Designing an antibody Fv against CutA

An aspartate in a surface loop marks this site on the divalent-cation tolerance protein CutA from Pseudomonadota. Around it lie a tryptophan on a strand and several lysines on helices.

Target sequence: MSNYKLLYITCGSKLEANKIGKFLVKNKLAACTNIIPNIQSIFKWNNKVKSSKEYILIGKTQKKNIKKIIKSVKSQHSYDCPCILFFNIHSGSNTFLKWISNNS

Starting Fv, heavy chain (HC) and light chain (LC): VH: EVQLVESGGGLVQPKGSLKLSCATSGFTFSNYVMHWVRQAPGKDLEWVARISSKTSDYATYYAASVKDRITISRDDSQSMLYLEMNSLRSEDTAMYYCVRPPDSKDNLILGFWGQGTTLTVSS VL: EIQMTQTTSSLSASLGDRVTISCRASQDIDGFVNWYQQQPDGAVKLLIYYAKKLHSGVPSRFSGSGSGTDYSLTITNLEQEDIATYFCQQAYLAPLTFGGGTKLEIK

A model of the two together, with the target as the first chain:
Amino acid sequence: MSNYKLLYITCGSKLEANKIGKFLVKNKLAACTNIIPNIQSIFKWNNKVKSSKEYILIGKTQKKNIKKIIKSVKSQHSYDCPCILFFNIHSGSNTFLKWISNNS
Amino acid sequence: EVQLVESGGGLVQPKGSLKLSCATSGFTFSNYVMHWVRQAPGKDLEWVARISSKTSDYATYYAASVKDRITISRDDSQSMLYLEMNSLRSEDTAMYYCVRPPDSKDNLILGFWGQGTTLTVSS
Amino acid sequence: EIQMTQTTSSLSASLGDRVTISCRASQDIDGFVNWYQQQPDGAVKLLIYYAKKLHSGVPSRFSGSGSGTDYSLTITNLEQEDIATYFCQQAYLAPLTFGGGTKLEIK
């Protein structure tokens, strides 16, 4: 597995996605973040299927940051059980991967 | 109607222990993150602790000023929130509030407050 | 941690007046500020959340504004029941922190 990780967080508002995205970049926990607005989330709650509007926060980071990201995002996130997932970045352009290393 | 009723306050000697309770009703307690907030006489409000739901394995978070002396806990079957305090100091003298968020998605907003219970640590 | 400052500790006004209570954060908090009313008996209510959103059941004479580091709570058509202490609180960065409060008195 590479050291590079794609971070995936769902947020309940644009304000929250901005807050967490800025926090991660300012603290060098992610090299950069992207916000995908206005997603429709479909899920089960209390045995009923529900739908709500959410935001996806994407981050580019390194394996070494995983524990710190989970801890800090959990403390900052409005959700009780926030979605915080990491995907392995299998490959990418060498110059961009190096940029991630230098900025996270 | 959302109701939060704190109890268990009183006069305690320094280095003593006390357990505060909050009886809740009018909502599905098990779905909510719960908080404790305190206010020393004539001072600012201070956030103390929160405890998550069963879905988040009852994860707990504490203010630095009280970490390692205070334990937040809950009993979902009785709809009760607790704050157990040990090694009490004079600065722990305060009104203690049980607080619920306004909904289950905005857990960092302090939506509904109990009437409070007073803890006094004698000098 | 983020310090919230309410430089005005007390305010006197007349019934029917418009008052503005200010709150400053030690850093930019992107509108993550909430406002609370504490009655003289100690009872606390949420008024405004996320700088501008009115909590359910709160009269429309209450409003919030601001951005960056500077935020305000405005009360119009002041009523007797508005005698209280008003606190701001940031929800931007853990731990949650409160301002020192502004006590509102009616002449």

Numbering is sequential along each chain and follows no antibody scheme. Every structure and outcome here comes from computation rather than measurement.

At the start, CDR-H1 and CDR-H2 gather around target D80, CDR-H3 runs alongside target S78 and Y79, and the LC meets the helix bearing target K19 and K22. Each trial alters the parent sequence, meaning the best design so far.

Trial 1. Q: HC V33 in CDR-H1 rests against target D80, which HC S52 in CDR-H2 only grazes. Assume HC V33->I + HC S52->T is introduced. Is binding predicted to drop?
A: Yes, it is predicted to drop. The new residues meet target D80 much as the old ones do, and HC N107 gains packing against target S78. These contacts do not explain the loss.

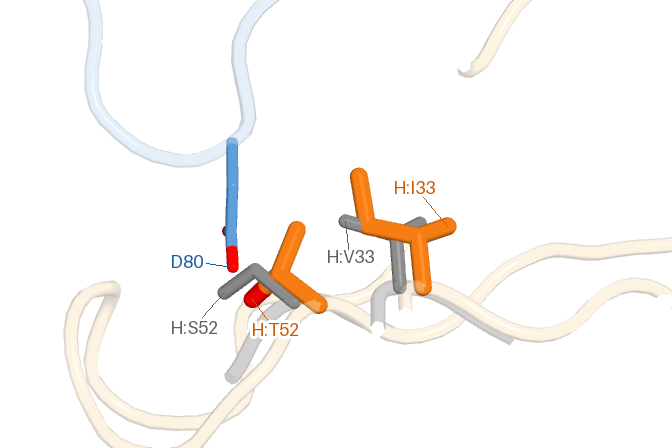
HC V33->I + HC S52->T beside target D80, with old side chains in gray, new ones in orange and target residues in blue. These views use one predicted model apiece and draw its polar contacts as dashes; only those that persist from model to model count as bonds in the text.

Trial 2. Q: HC S52 grazes target D80, and LC Y92 in CDR-L3 lies against target K19. Does HC S52->I + LC Y92->R leave predicted binding intact?
A: No, it severely impairs predicted binding, and no reliable pose emerges. Arginine may be repelled by the nearby target lysines, though the isoleucine could also be responsible.

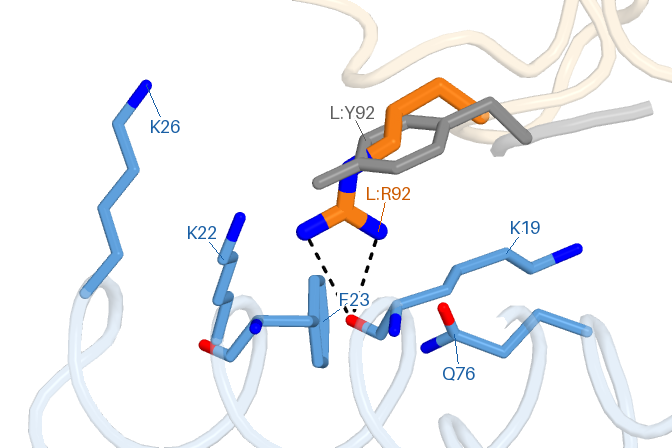
LC Y92->R with target K19, K22, F23, K26 and Q76.

Trial 3. Q: HC R50 in CDR-H2 hydrogen-bonds to the backbone of target K74, and LC Y92 contacts target K19. Would HC R50->Q + LC Y92->I hurt the modelled grip on the target?
A: Yes, it is predicted to weaken binding greatly. The variant cannot be placed with confidence. Losing the arginine's reach, the tyrosine's flat ring or both may be the cause.

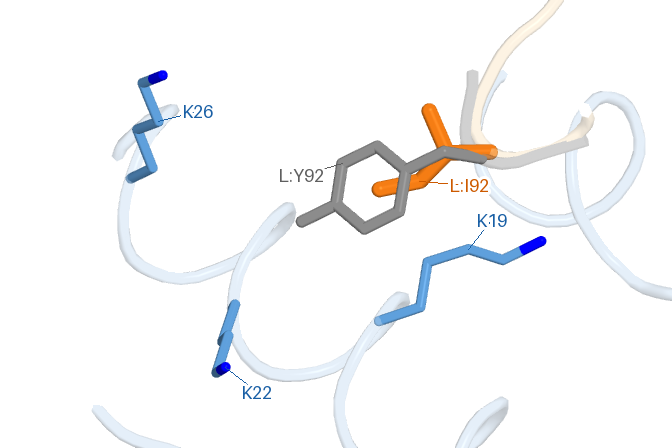
LC Y92->I with target K19, K22 and K26.

Trial 4. Q: LC Y50 in CDR-L2 brushes target L15 and S78, while LC Y92 leans on target K19. Is LC Y50->G + LC Y92->H harmful or helpful to the modelled complex?
A: Harmful. Histidine still meets target K19, but glycine makes no lasting contact. Removing a ring at the rim may loosen the loop, or histidine may cover the lysine less well.

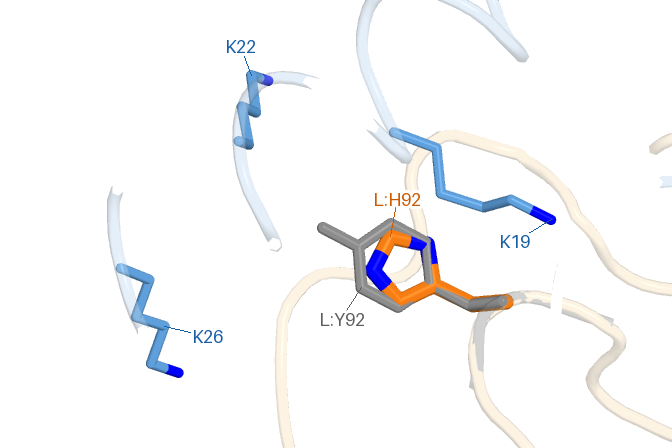
LC Y92->H with target K19, K22 and K26.

Trial 5. Q: In CDR-H2, HC T55 touches target C81, and HC S56 sits against target D80, hydrogen-bonding to its side chain and backbone. Claim: HC T55->L + HC S56->N is a better predicted binder than the parent sequence. Agree or disagree?
A: Agree, it is predicted to bind better and becomes the parent sequence. Leucine reaches target W45. Asparagine gives up the bond to the target D80 side chain but keeps the backbone bond, adds one to target K74, and nestles against target D80 and C81. Nonpolar cover for the tryptophan and a longer polar reach may each contribute.

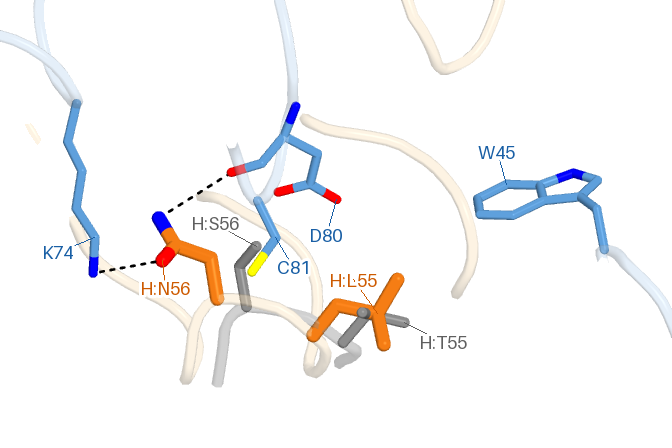
HC T55->L + HC S56->N with target W45, K74, D80 and C81.

Trial 6. Q: HC V33 contacts target D80, and HC L55 contacts target W45. Up, down or flat: predicted binding after HC V33->Y + HC L55->F?
A: Sharply down. With no dependable pose, the new contacts are unknown. The aromatic rings may be too bulky for the space around target D80 and W45.

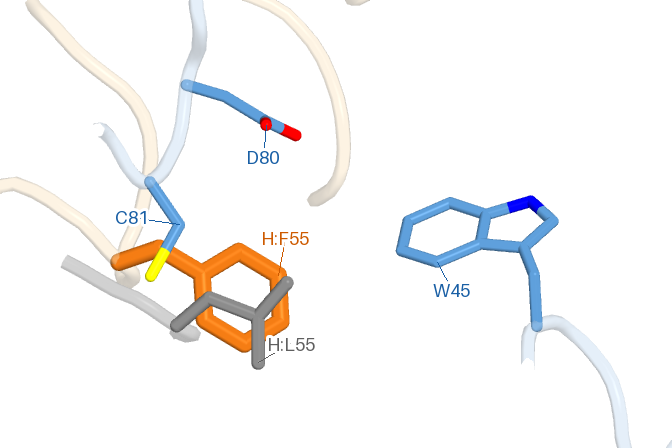
HC L55->F with target W45, D80 and C81.

Trial 7. Q: HC V33 meets target D80, LC Y92 meets target K19, and the backbone of LC A94 in CDR-L3 hydrogen-bonds to target Q76. Assume HC V33->Y + LC Y92->I + LC A94->S is introduced. Is binding predicted to drop?
A: Yes, it is predicted to drop steeply, leaving no trustworthy pose. HC V33->Y and LC Y92->I each appear in an earlier large loss, which casts suspicion on both without isolating either.

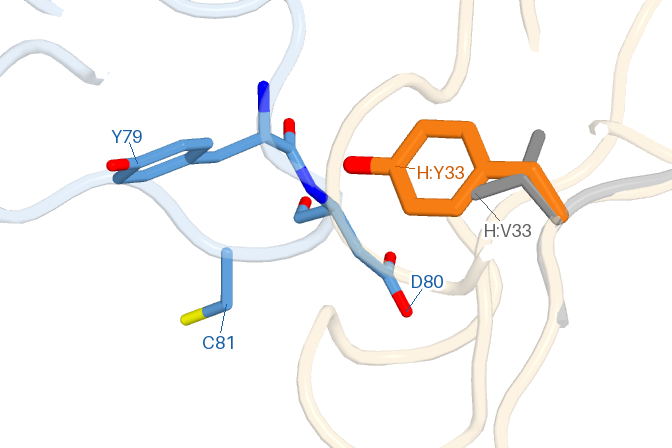
HC V33->Y overlaid on the parent sequence's pose, with target Y79, D80 and C81.

Trial 8. Q: HC S53 in CDR-H2 hydrogen-bonds to target D80 through both side chain and backbone, and HC N107 in CDR-H3 does likewise to the backbone of target S78. Does HC S53->R + HC N107->S leave predicted binding intact?
A: No, it impairs predicted binding. HC S107 preserves the bonds to target S78, while HC R53 reaches target W45 and holds target D80 by backbone alone. HC S52 and S104 gain hydrogen bonds, but HC R50 and N56 lose theirs to target K74. The bulky arginine may be disturbing the CDR-H2 network.

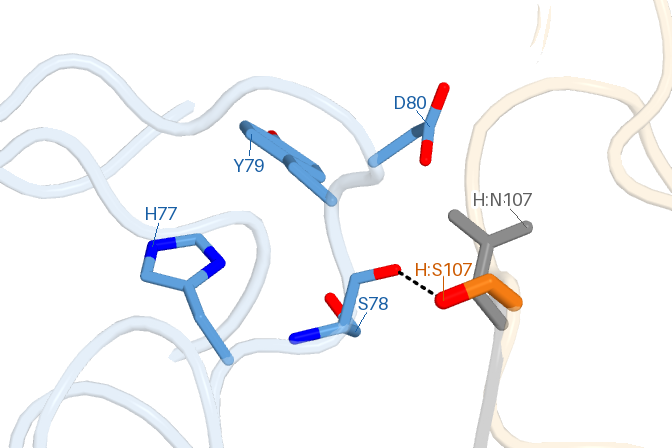
HC N107->S with target H77, S78, Y79 and D80.

Trial 9. Q: HC S104 in CDR-H3 skims target W45 and D80, HC N107 bonds to the target S78 backbone, and LC D30 in CDR-L1 forms a salt bridge with target K22. Would HC S104->H + HC N107->V + LC D30->E hurt the modelled grip?
A: No, it is predicted to improve it, and this becomes the parent sequence. Histidine lies against target W45 and bonds backbone to backbone with target D80. Valine keeps the main-chain bond to target S78 and fits against target S78, Y79 and D80, while glutamate retains the salt bridge. HC K105 and D106 gain hydrogen bonds to target S52 and S78, respectively. A better-seated CDR-H3 is plausible, though no single substitution can take the credit.

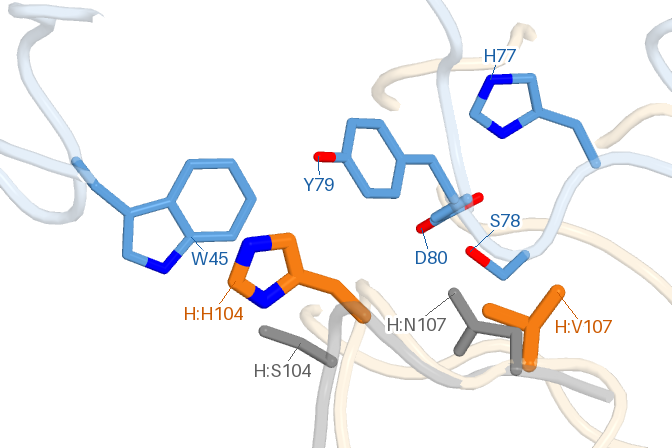
HC S104->H + HC N107->V with target W45, S78, Y79 and D80.

Trial 10. Q: LC F32 in CDR-L1 covers target L15, E16 and K19, and LC Y92 also meets that lysine. Is LC F32->Y + LC Y92->W harmful or helpful to the modelled complex?
A: Harmful. LC Y32 keeps target L15 and bonds to the target E16 backbone, but loses the rest of its packing. LC W92 stays on target K19 and adds a backbone hydrogen bond, while HC L108 leaves target Q76. The new bonds apparently do not repay the lost packing.

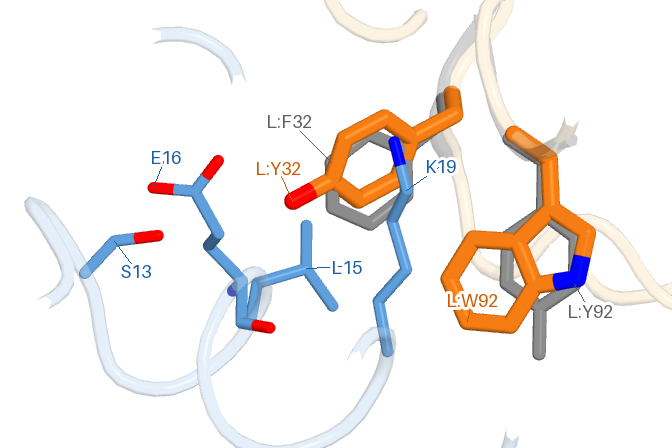
LC F32->Y + LC Y92->W with target S13, L15, E16 and K19.

Trial 11. Q: HC R50 bonds to the target K74 backbone, and HC H104 engages target W45 and the target D80 backbone. Claim: HC R50->E + HC H104->M is a better predicted binder than the parent sequence. Agree or disagree?
A: Disagree; it is predicted to bind far worse. Methionine reproduces the histidine's contacts, but glutamate has no stable partner on the target. Framework residue HC Y61 comes away from target K74 and S75, and HC K105 loses its bond to target S52. The charge reversal seems the likelier cause.

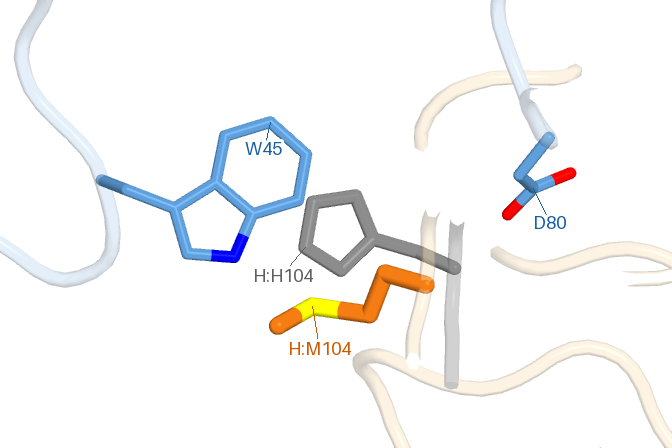
HC H104->M with target W45 and D80.

Trial 12. Q: HC R50 holds the target K74 backbone, HC H104 meets target W45 and D80, and LC A94 now only brushes target S75 and Q76. Up, down or flat: predicted binding after HC R50->S + HC H104->I + LC A94->S?
A: Down. LC S94 gains hydrogen bonds to target S75, but HC S50 makes no steady contact, and HC I104 keeps target W45 without the bond to target D80. HC N56 loses its bond to target K74, and HC Y61 again comes away. This suggests that HC R50 helps organize its neighbours.

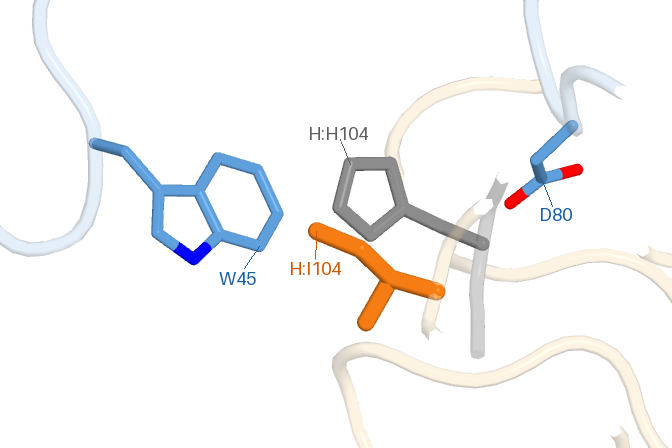
HC H104->I with target W45 and D80.

Trial 13. Q: HC N56 hydrogen-bonds to target K74 and the target D80 backbone, and LC Y92 rests on target K19. Assume HC N56->D + LC Y92->W is introduced. Is binding predicted to drop?
A: No, it is predicted to stay about level, and the parent sequence is kept. Aspartate forms a salt bridge with target K74 but lets go of target D80, perhaps an even trade. Tryptophan stays on target K19. Its apparent tolerance here hints that LC F32->Y drives the loss in trial 10.

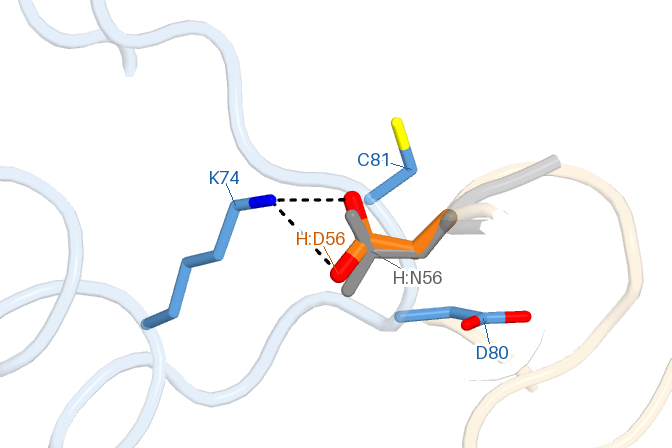
HC N56->D with target K74, D80 and C81.

Trial 14. Q: In CDR-H3, HC K105 lies along target Y79 and hydrogen-bonds to target S52 and S78, while HC D106 pairs backbones with target S78. Does HC K105->R + HC D106->N leave predicted binding intact?
A: Yes, and predicted binding improves, making this the parent sequence. Arginine keeps the lysine's contacts, reaches target F43 and forms a salt bridge with target E54. Asparagine keeps the backbone bond. The flat, charged guanidinium group probably suits this aromatic and acidic patch, although removing the aspartate's charge may also help.

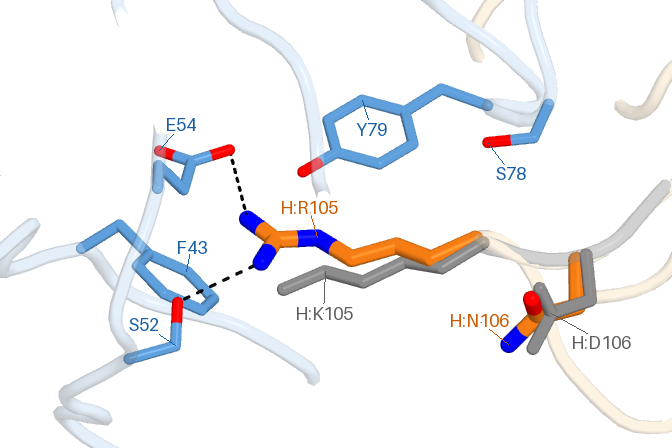
HC K105->R + HC D106->N with target F43, S52, E54, S78 and Y79.

Trial 15. Q: HC S52 grazes target D80, LC E30 bonds to target N18 and pairs with target K22, and LC L93 in CDR-L3 touches target F23. Would HC S52->K + LC E30->R + LC L93->T hurt the modelled grip?
A: Yes, it is predicted to weaken binding greatly. HC K52 bonds to the backbones of target K74 and D80, while HC R50 loses its bond. LC R30 sets a positive charge beside target K22, and LC T93 loses target F23. Repulsion and lost nonpolar contact are plausible causes.

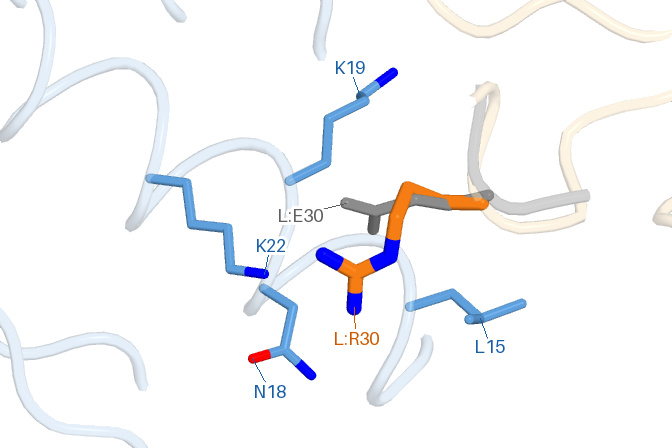
LC E30->R with target L15, N18, K19 and K22.

Trial 16. Q: HC S52 grazes target D80, HC N56 spans target K74, D80 and C81, and LC P95 in CDR-L3 has no regular contact. Is HC S52->K + HC N56->S + LC P95->S harmful or helpful to the modelled complex?
A: Neither; it is roughly neutral, so the parent sequence stays. HC K52 again bonds to the target K74 and D80 backbones, HC S56 bonds to target D80, and LC S95 stays clear. HC R50 loses its bond, and HC L55 shifts from target W45 to C81. Gains and losses seem to cancel, which points to the LC substitutions as the likelier problem in trial 15.

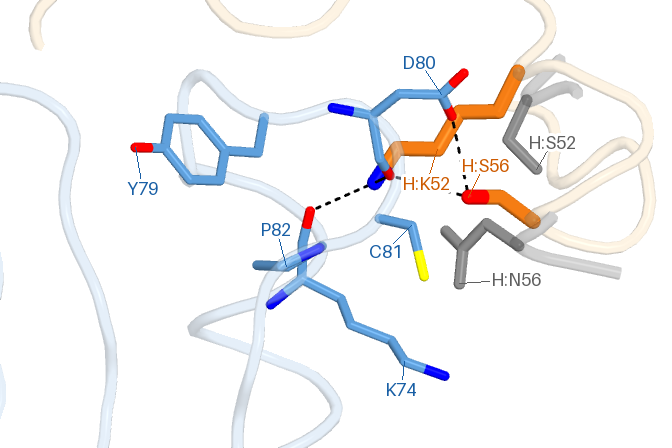
HC S52->K + HC N56->S with target K74, Y79, D80 and C81.

The best design is that of trial 14, carrying HC T55->L + HC S56->N + HC S104->H + HC K105->R + HC D106->N + HC N107->V + LC D30->E. It is predicted to bind far better than the start, with a confidently modelled interface.

Final sequence: VH: EVQLVESGGGLVQPKGSLKLSCATSGFTFSNYVMHWVRQAPGKDLEWVARISSKLNDYATYYAASVKDRITISRDDSQSMLYLEMNSLRSEDTAMYYCVRPPDHRNVLILGFWGQGTTLTVSS VL: EIQMTQTTSSLSASLGDRVTISCRASQDIEGFVNWYQQQPDGAVKLLIYYAKKLHSGVPSRFSGSGSGTDYSLTITNLEQEDIATYFCQQAYLAPLTFGGGTKLEIK

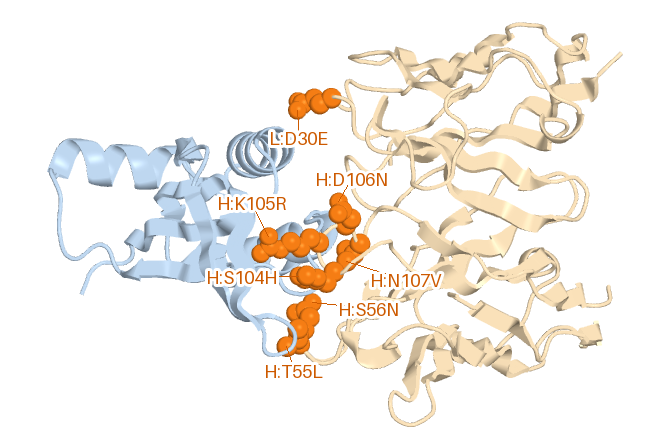
The whole final complex, with the target in pale blue, the binder in pale orange and side chains that differ from the start as orange spheres.

The predictions favor a binder that grips the target's S78 to C81 loop with both CDR-H2 and CDR-H3. In CDR-H2, that means compact polar side chains at HC 53 and 56, leucine at HC 55 against target W45, and arginine at HC 50. In CDR-H3, it means backbone hydrogen bonds along the loop, with histidine at HC 104 on target W45, arginine at HC 105 among target F43, E54 and Y79, and valine at HC 107. On the LC, they favor an acid at 30 facing target K22, phenylalanine at 32 and a large aromatic at 92 around target K19, and leucine at 93 on target F23.

They disfavor enlarging HC V33, replacing HC R50, putting a long side chain at HC 53, adding a hydroxyl to LC F32, or placing positive charge at LC 30 or 92 near the target's lysines. Because every trial combines substitutions, each preference at a single position remains an inference.